# Engineering a nanobody against a DUF357 protein

The target was a DUF357 domain-containing protein, or possibly one domain of it. Its binding site was mostly helical, with smaller contributions from strand and loop residues.

Target sequence: MCEETRNEAEKWLKKIENLEIHSKNKKGEEFKKNIESYISDSKYFLSKNDFVKSFEAVIWAWAFLEIGEDIKILEINNK

Starting nanobody (VHH) sequence: QLQLVESGGGLVQPGGSLRLSCAASGFTFSDYFMAWVRQPHGKGLEYIATINRDGSQTYYSDSVKGRFTISRDNAKNTLYLQMNSLKPEDTAMYYCARLNFPGYGGDHYKGQGTQVTVSS

A helical stretch of the target presented hydrophobic side chains, including I59, W60, W62, A63 and I67, among the acidic E56, E66, E69 and D70. Target W12, L19, K72, I76 and N78 lay nearby. Numbering ran sequentially along each chain and followed no antibody scheme.

All structures and effects on binding were computational predictions, and none was measured. Every mutation was made in the binder, and each variant was built on and compared with the best design so far, called the parent.

## The loops facing target W60 and E66

With I51V/N52V, in the second complementarity-determining region (CDR2), the predicted result was a large loss of binding. Binder N52 had hydrogen-bonded to target E56 and rested against W60, which binder I51 only grazed. The variant could not be placed reliably on the target. Valine cannot make that side-chain hydrogen bond, a plausible cause, although the two mutations were not separated.

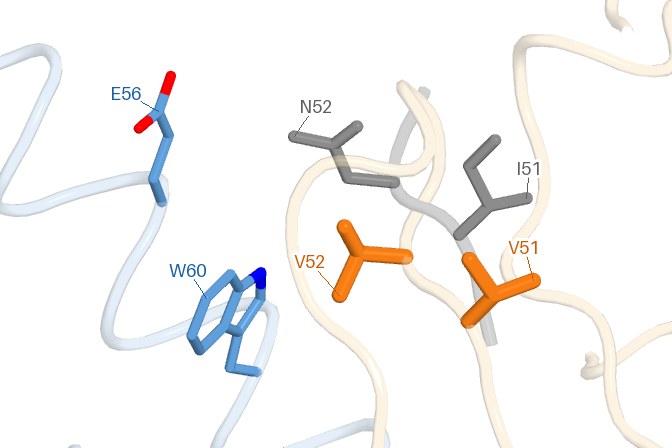
N52V and I51V near target E56 and W60, with old side chains in gray, new ones in orange and target residues in blue. Each close-up shows one of several predicted models, with close polar atoms joined by dashes; the text counts only contacts that most of the models share.

When Q57S/Y104L/H108N was introduced, the modelled complex was tighter. Binder S57 preserved glutamine's hydrogen bond and packing with target W60. In CDR3, binder N108 replaced histidine's packing against target E66 and D70 with a hydrogen bond to E66. Binder L104 lost tyrosine's contacts with target L19, L65 and I76, which suggested that they were dispensable. This variant became the parent.

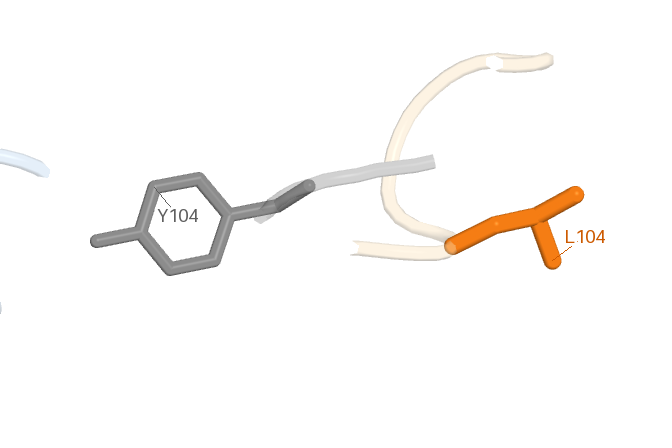
Y104L, with the earlier binder superposed on the variant's pose and no target residue near enough to draw.

Predicted affinity for L99N/G103W/N108D fell sharply, and no dependable binding mode emerged. Binder L99 had covered target A63, E66 and I67, a largely nonpolar patch less suited to asparagine. Aspartate at binder position 108 would set a negative charge by target E66, and tryptophan may have crowded the loop at binder position 103.

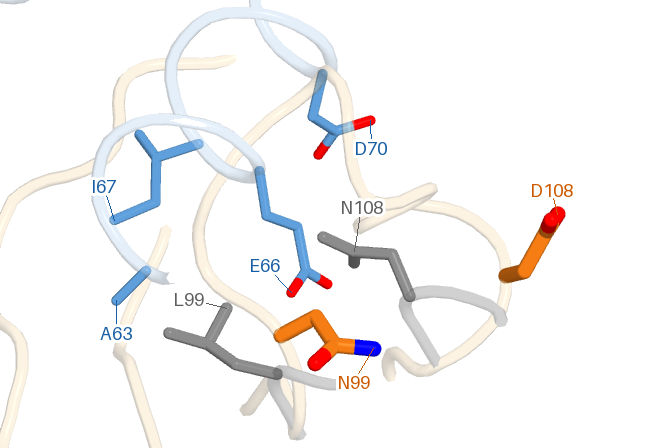
L99N and N108D, overlaid on the earlier pose, with target A63, E66, I67 and D70.

In T50I/N100R/P102Q, the computed association was far weaker than in the parent. Binder T50 had touched target W60, the backbone of binder N100 had bonded to target E66, and binder P102 had nestled against target W12, I59 and W62. Larger side chains may have disturbed this fit, but the variant's pose was too uncertain to tell.

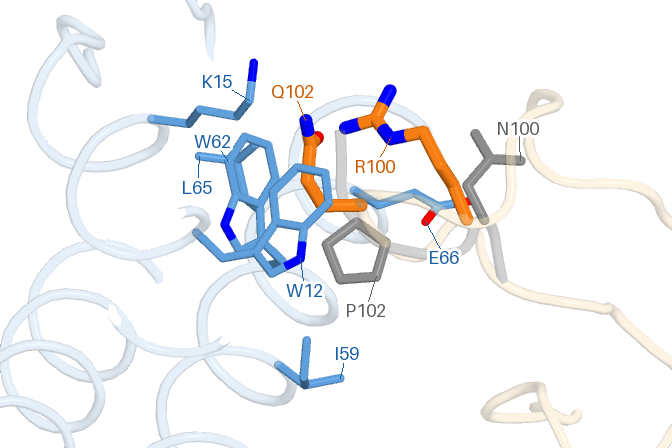
P102Q and N100R, overlaid on the earlier pose, with target W12, K15, I59, W62, L65 and E66.

Y59L/P102F/N108R fell far short of the parent in the predictions. Binder L59 still met target W60 and F64, and binder R108 exchanged a hydrogen bond to target E66 for a salt bridge with E69. However, binder F102 kept only target W12 of proline's partners, and binder Y47 left target D70 and I71 for F31 and F64. The nanobody appeared to have shifted, at a cost the salt bridge did not repay.

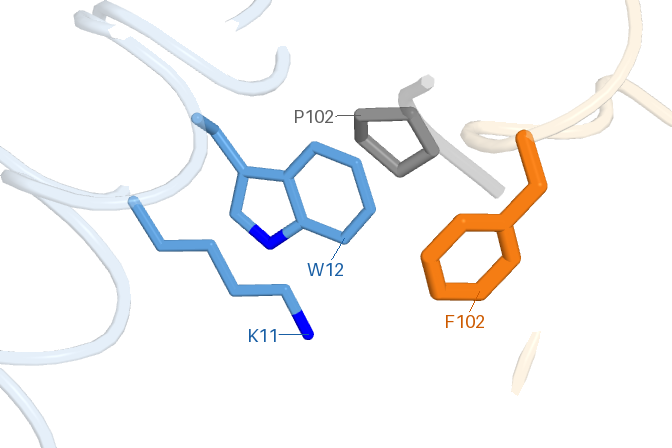
P102F beside target K11 and W12, with the earlier binder superposed on the variant's pose.

## The target's helical face from F55 to I67

Taking on R53F/L99F/P102E gave the binder an improvement in predicted binding. Binder F53 lay against target F55 and I59, where arginine had made little contact. Binder F99 covered target A63, E66 and I67 as leucine had, perhaps more fully. Binder E102 gave up proline's packing, but its backbone and that of G103 now bonded to target E66. Proline has no amide hydrogen, so replacing it plausibly supplied a donor for that carboxylate. All three mutations were carried forward.

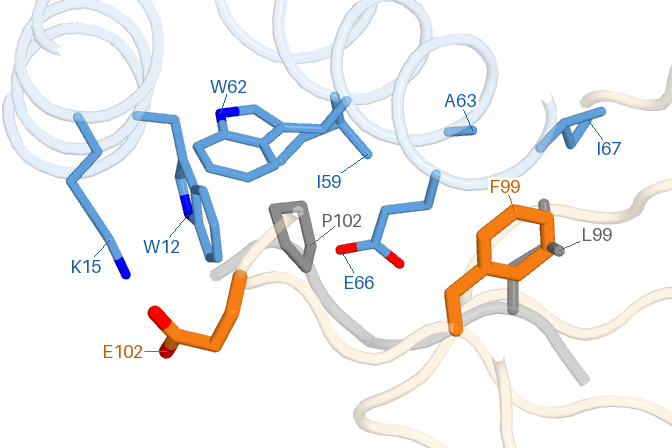
L99F and P102E with target W12, K15, I59, W62, A63, E66 and I67.

When E102P/G106A was introduced, the modelled complex was weaker. The restored proline touched target W12 but lost the backbone bond to E66, while binder A106, replacing a glycine that had brushed target E69, found no lasting partner. This supported a role for the amide at binder position 102, though the alanine may also have contributed.

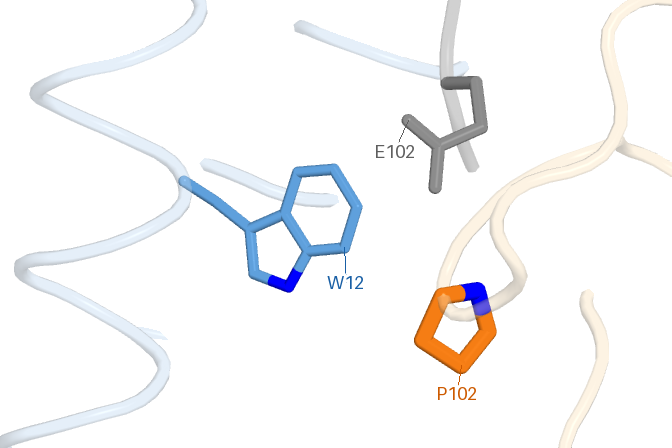
E102P beside target W12, with the earlier binder superposed on the variant's pose.

Predicted affinity for F33V/N52H/D107Y dropped steeply. Binder F33 had spanned target I59, W60 and A63, whereas the smaller valine scarcely reached I59. Binder Y107 lost aspartate's salt bridge to target K72. New contacts from binder H52 to target F55 and I59 apparently could not offset these losses.

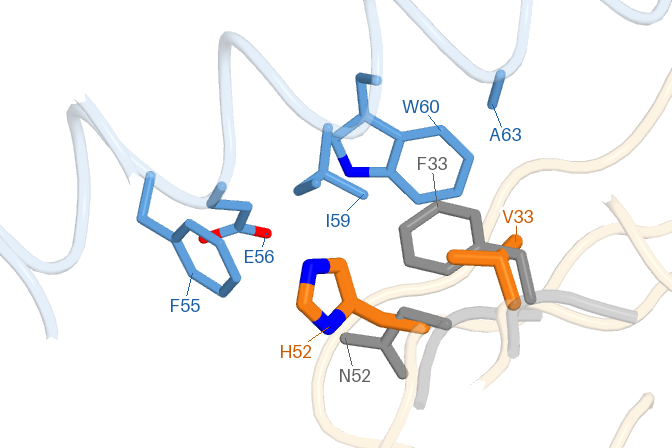
N52H and F33V with target F55, E56, I59, W60 and A63.

In F101M/G106K/N108Y, binding was predicted to be much weaker than in the parent. Binder M101 met target I59 and W62 but lost phenylalanine's contact with W12 and its backbone bond to E66. Binder K106 made no steady contact. Binder Y108 lay against target I67 and D70, while binder Y47 lost its hold on target D70 and I71, as though the new ring had displaced it.

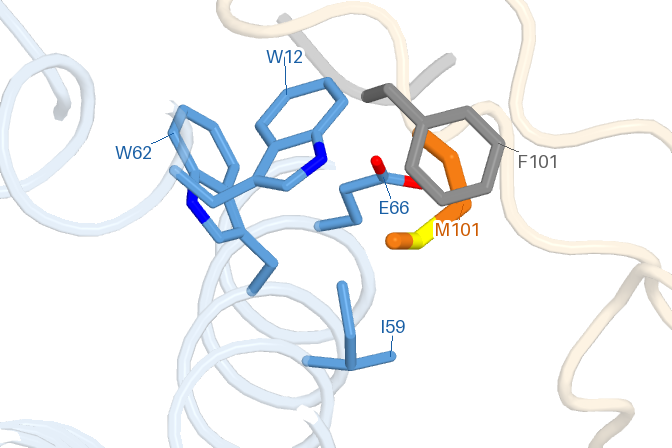
F101M with target W12, I59, W62 and E66.

N52D/S57G/G103A greatly underperformed the parent in the calculations and yielded no trustworthy pose. Glycine removed the side chain of binder S57, a residue that had hydrogen-bonded to target E56 and W60, and aspartate put a like charge near E56. Alanine may also have strained the backbone through which binder G103 had reached target E66.

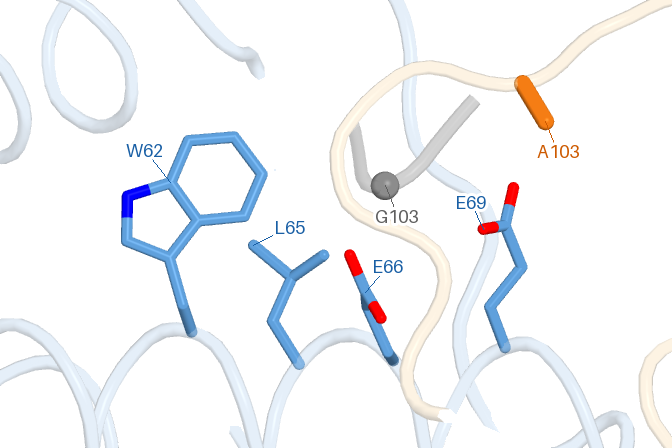
G103A, overlaid on the earlier pose, with target W62, L65, E66 and E69.

With S57I/F99Q/E102W, the expected result was a severe loss of binding. No reliable complex was obtained, so any explanation rested on the parent. Isoleucine lacked the hydroxyl that binder S57 offered target E56 and W60, glutamine put a polar group over target A63 and I67, and tryptophan added bulk to the loop around target E66.

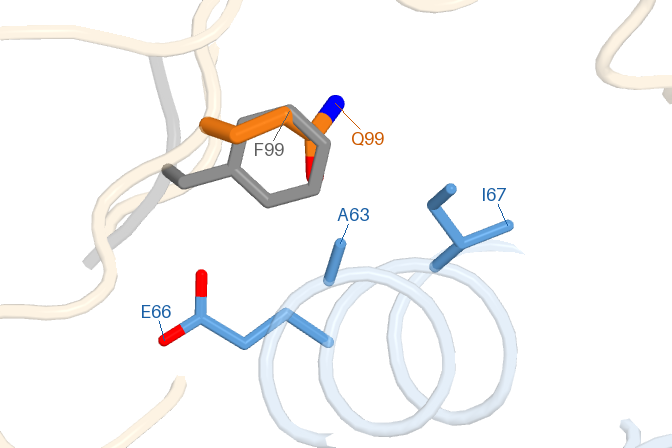
F99Q with target A63, E66 and I67.

When T50D/N100D was introduced, the predicted complex was far weaker and its geometry uncertain. Binder T50 had adjoined target W60, where a carboxylate would probably be costly to bury. Binder N100 had bonded through its backbone to target E66, which an aspartate might repel.

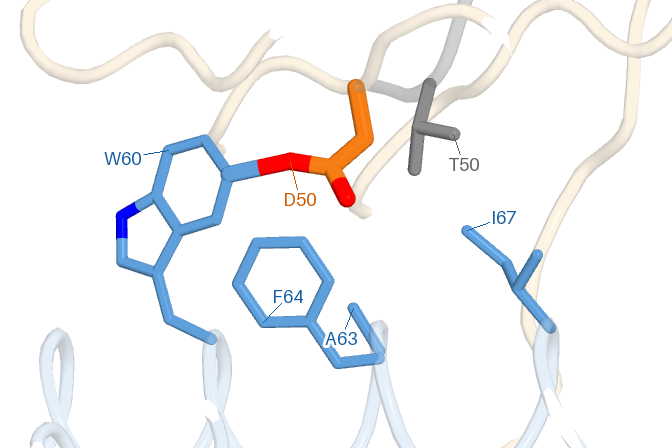
T50D with target W60, A63, F64 and I67.

## The CDR3 tip and the site at target E56

Predicted affinity for F101L/E102G stayed about the same, and the parent was retained. Both positions kept their backbone bonds to target E66, while binder L101 leaned on target I59 instead of W12. The glutamate side chain at binder position 102 therefore seemed to matter less than its backbone.

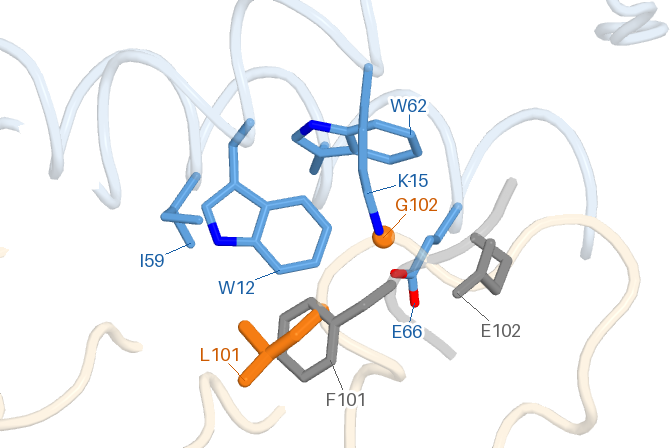
F101L and E102G with target W12, K15, I59, W62 and E66.

In D31S/N52K, the modelled association was stronger than in the parent. Binder N52 had by then only skimmed target E56 and W60, whereas the longer, positively charged lysine formed a salt bridge with E56. Binder position 31 had no steady contact before or after, making lysine the likelier contributor, although it was not tested alone. This variant became the parent.

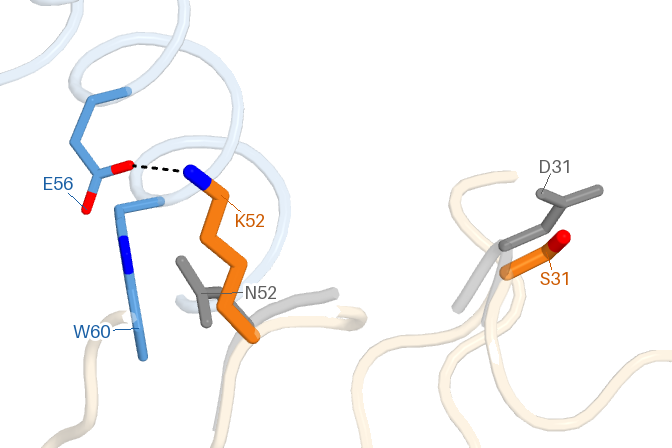
N52K and D31S with target E56 and W60.

F101R/G103D ranked far below the parent in predicted binding and could not be positioned with confidence. In the parent, binder F101 sat among target W12, I59, W62 and A63, a hydrophobic setting likely to disfavor arginine's charge. Binder G103 lay near target E66 and E69, where aspartate risked repulsion.

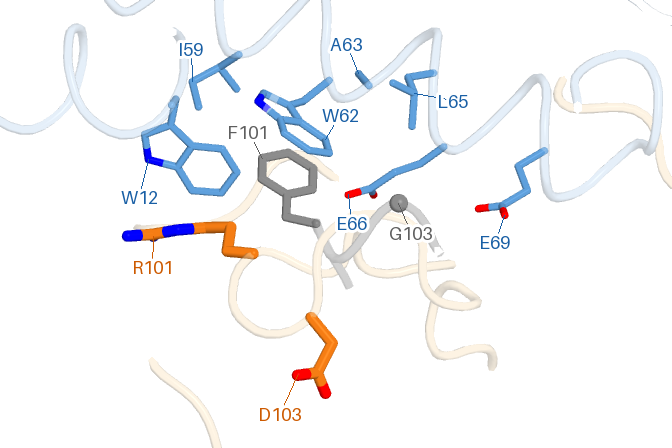
F101R and G103D with target W12, I59, W62, A63, L65, E66 and E69.

Taking on F99L/F101L/E102G brought a loss of predicted binding. Binder L99 no longer reached target E66, and binder L101 lost target A63, although the backbone bonds at binder positions 101 and 102 survived. Because F101L/E102G had been roughly neutral in the previous parent, the smaller side chain at position 99 was the probable cause.

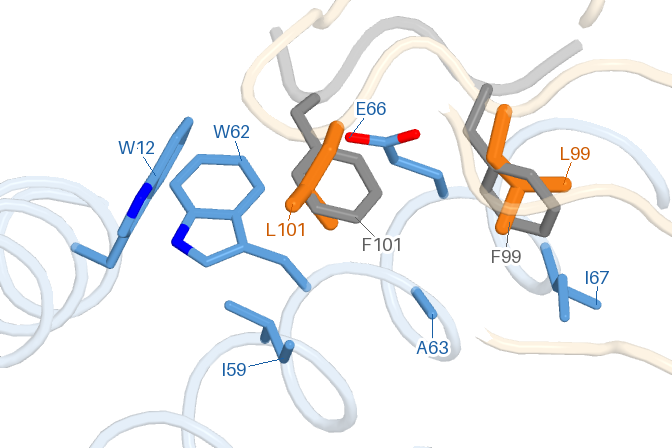
F101L and F99L with target W12, I59, W62, A63, E66 and I67.

## The aromatic contacts and the neighboring strands

Predicted affinity for F33Y/F101H went down greatly, and the pose was unresolved. Both binder phenylalanines had contacted target I59 and A63, each beside a target tryptophan. The replacements kept a ring but added polar atoms, suggesting that at least one position needed a nonpolar side chain.

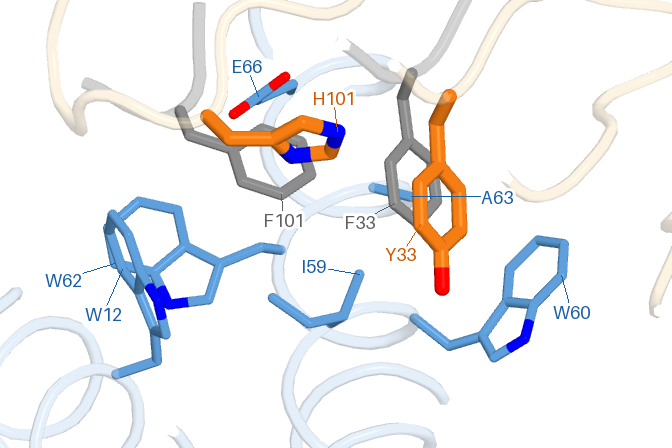
F101H and F33Y with target W12, I59, W60, W62, A63 and E66.

When F99L/L104Y/D107H was introduced, the computed complex was weaker. Binder Y104 gained packing against target L19 and I76 and a hydrogen bond to N78. However, binder L99 retained only target A63, binder H107 traded the salt bridge with target K72 for a hydrogen bond to D70, and binder E102 lost its backbone bond to target E66. Peripheral gains apparently did not balance these losses.

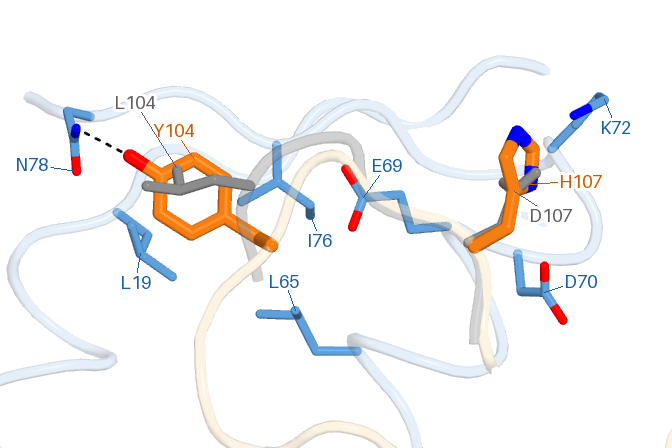
L104Y and D107H with target L19, L65, E69, D70, K72, I76 and N78.

In F101Y/G103Y/L104Y, predicted binding was far weaker than in the parent. Binder Y101 lost target A63, binder Y103 only brushed target E66, and binder Y104 bonded to the backbone of target N78. Backbone bonds from binder E102 and N108 to target E66 and D70, respectively, disappeared, suggesting that the added bulk had distorted CDR3.

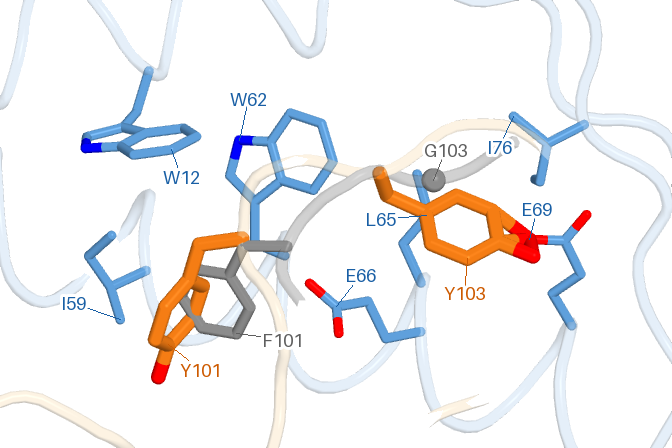
F101Y and G103Y with target W12, I59, W62, L65, E66, E69 and I76.

## The interface as a whole

The best design carried D31S/N52K/R53F/Q57S/L99F/P102E/Y104L/H108N. It was predicted to bind far better than the starting nanobody, and its interface was modelled with confidence.

Final sequence: QLQLVESGGGLVQPGGSLRLSCAASGFTFSSYFMAWVRQPHGKGLEYIATIKFDGSSTYYSDSVKGRFTISRDNAKNTLYLQMNSLKPEDTAMYYCARFNFEGLGGDNYKGQGTQVTVSS

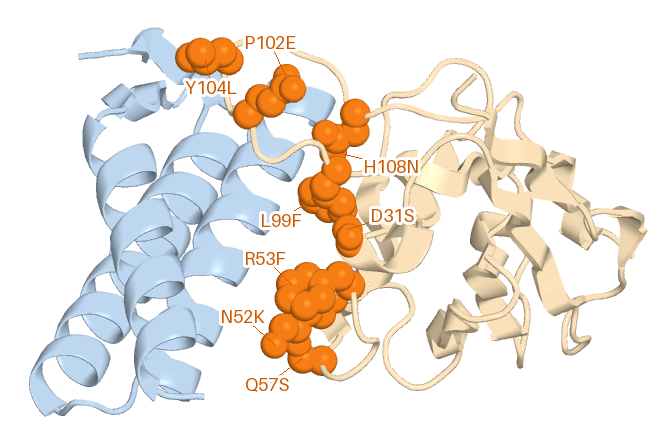
The final complex, with the target in pale blue, the binder in pale orange and side chains that differ from the start as orange spheres.

The predictions favored nonpolar cover for the target helix: phenylalanine at binder positions 33 and 99, and phenylalanine or possibly leucine at 101. Binder Y47, T50, F53 and Y59 extended this surface. Around it, the favored design gave the target's charges suitable partners. Binder K52 and S57 met target E56, the binder backbone at 100 to 102 met target E66, binder Y47, N108 and K110 met target D70, and binder D107 met target K72.

Because mutations came in groups, the features to avoid could only be inferred. The predictions disfavored variants with small or polar replacements at binder positions 33, 99 and 101, new aspartates near target E56 or E66, a return to proline at binder position 102, bulky residues at 108, and every tested replacement of binder G103. They favored keeping the hydrophobic center intact and the CDR3 backbone free to hydrogen-bond with target E66.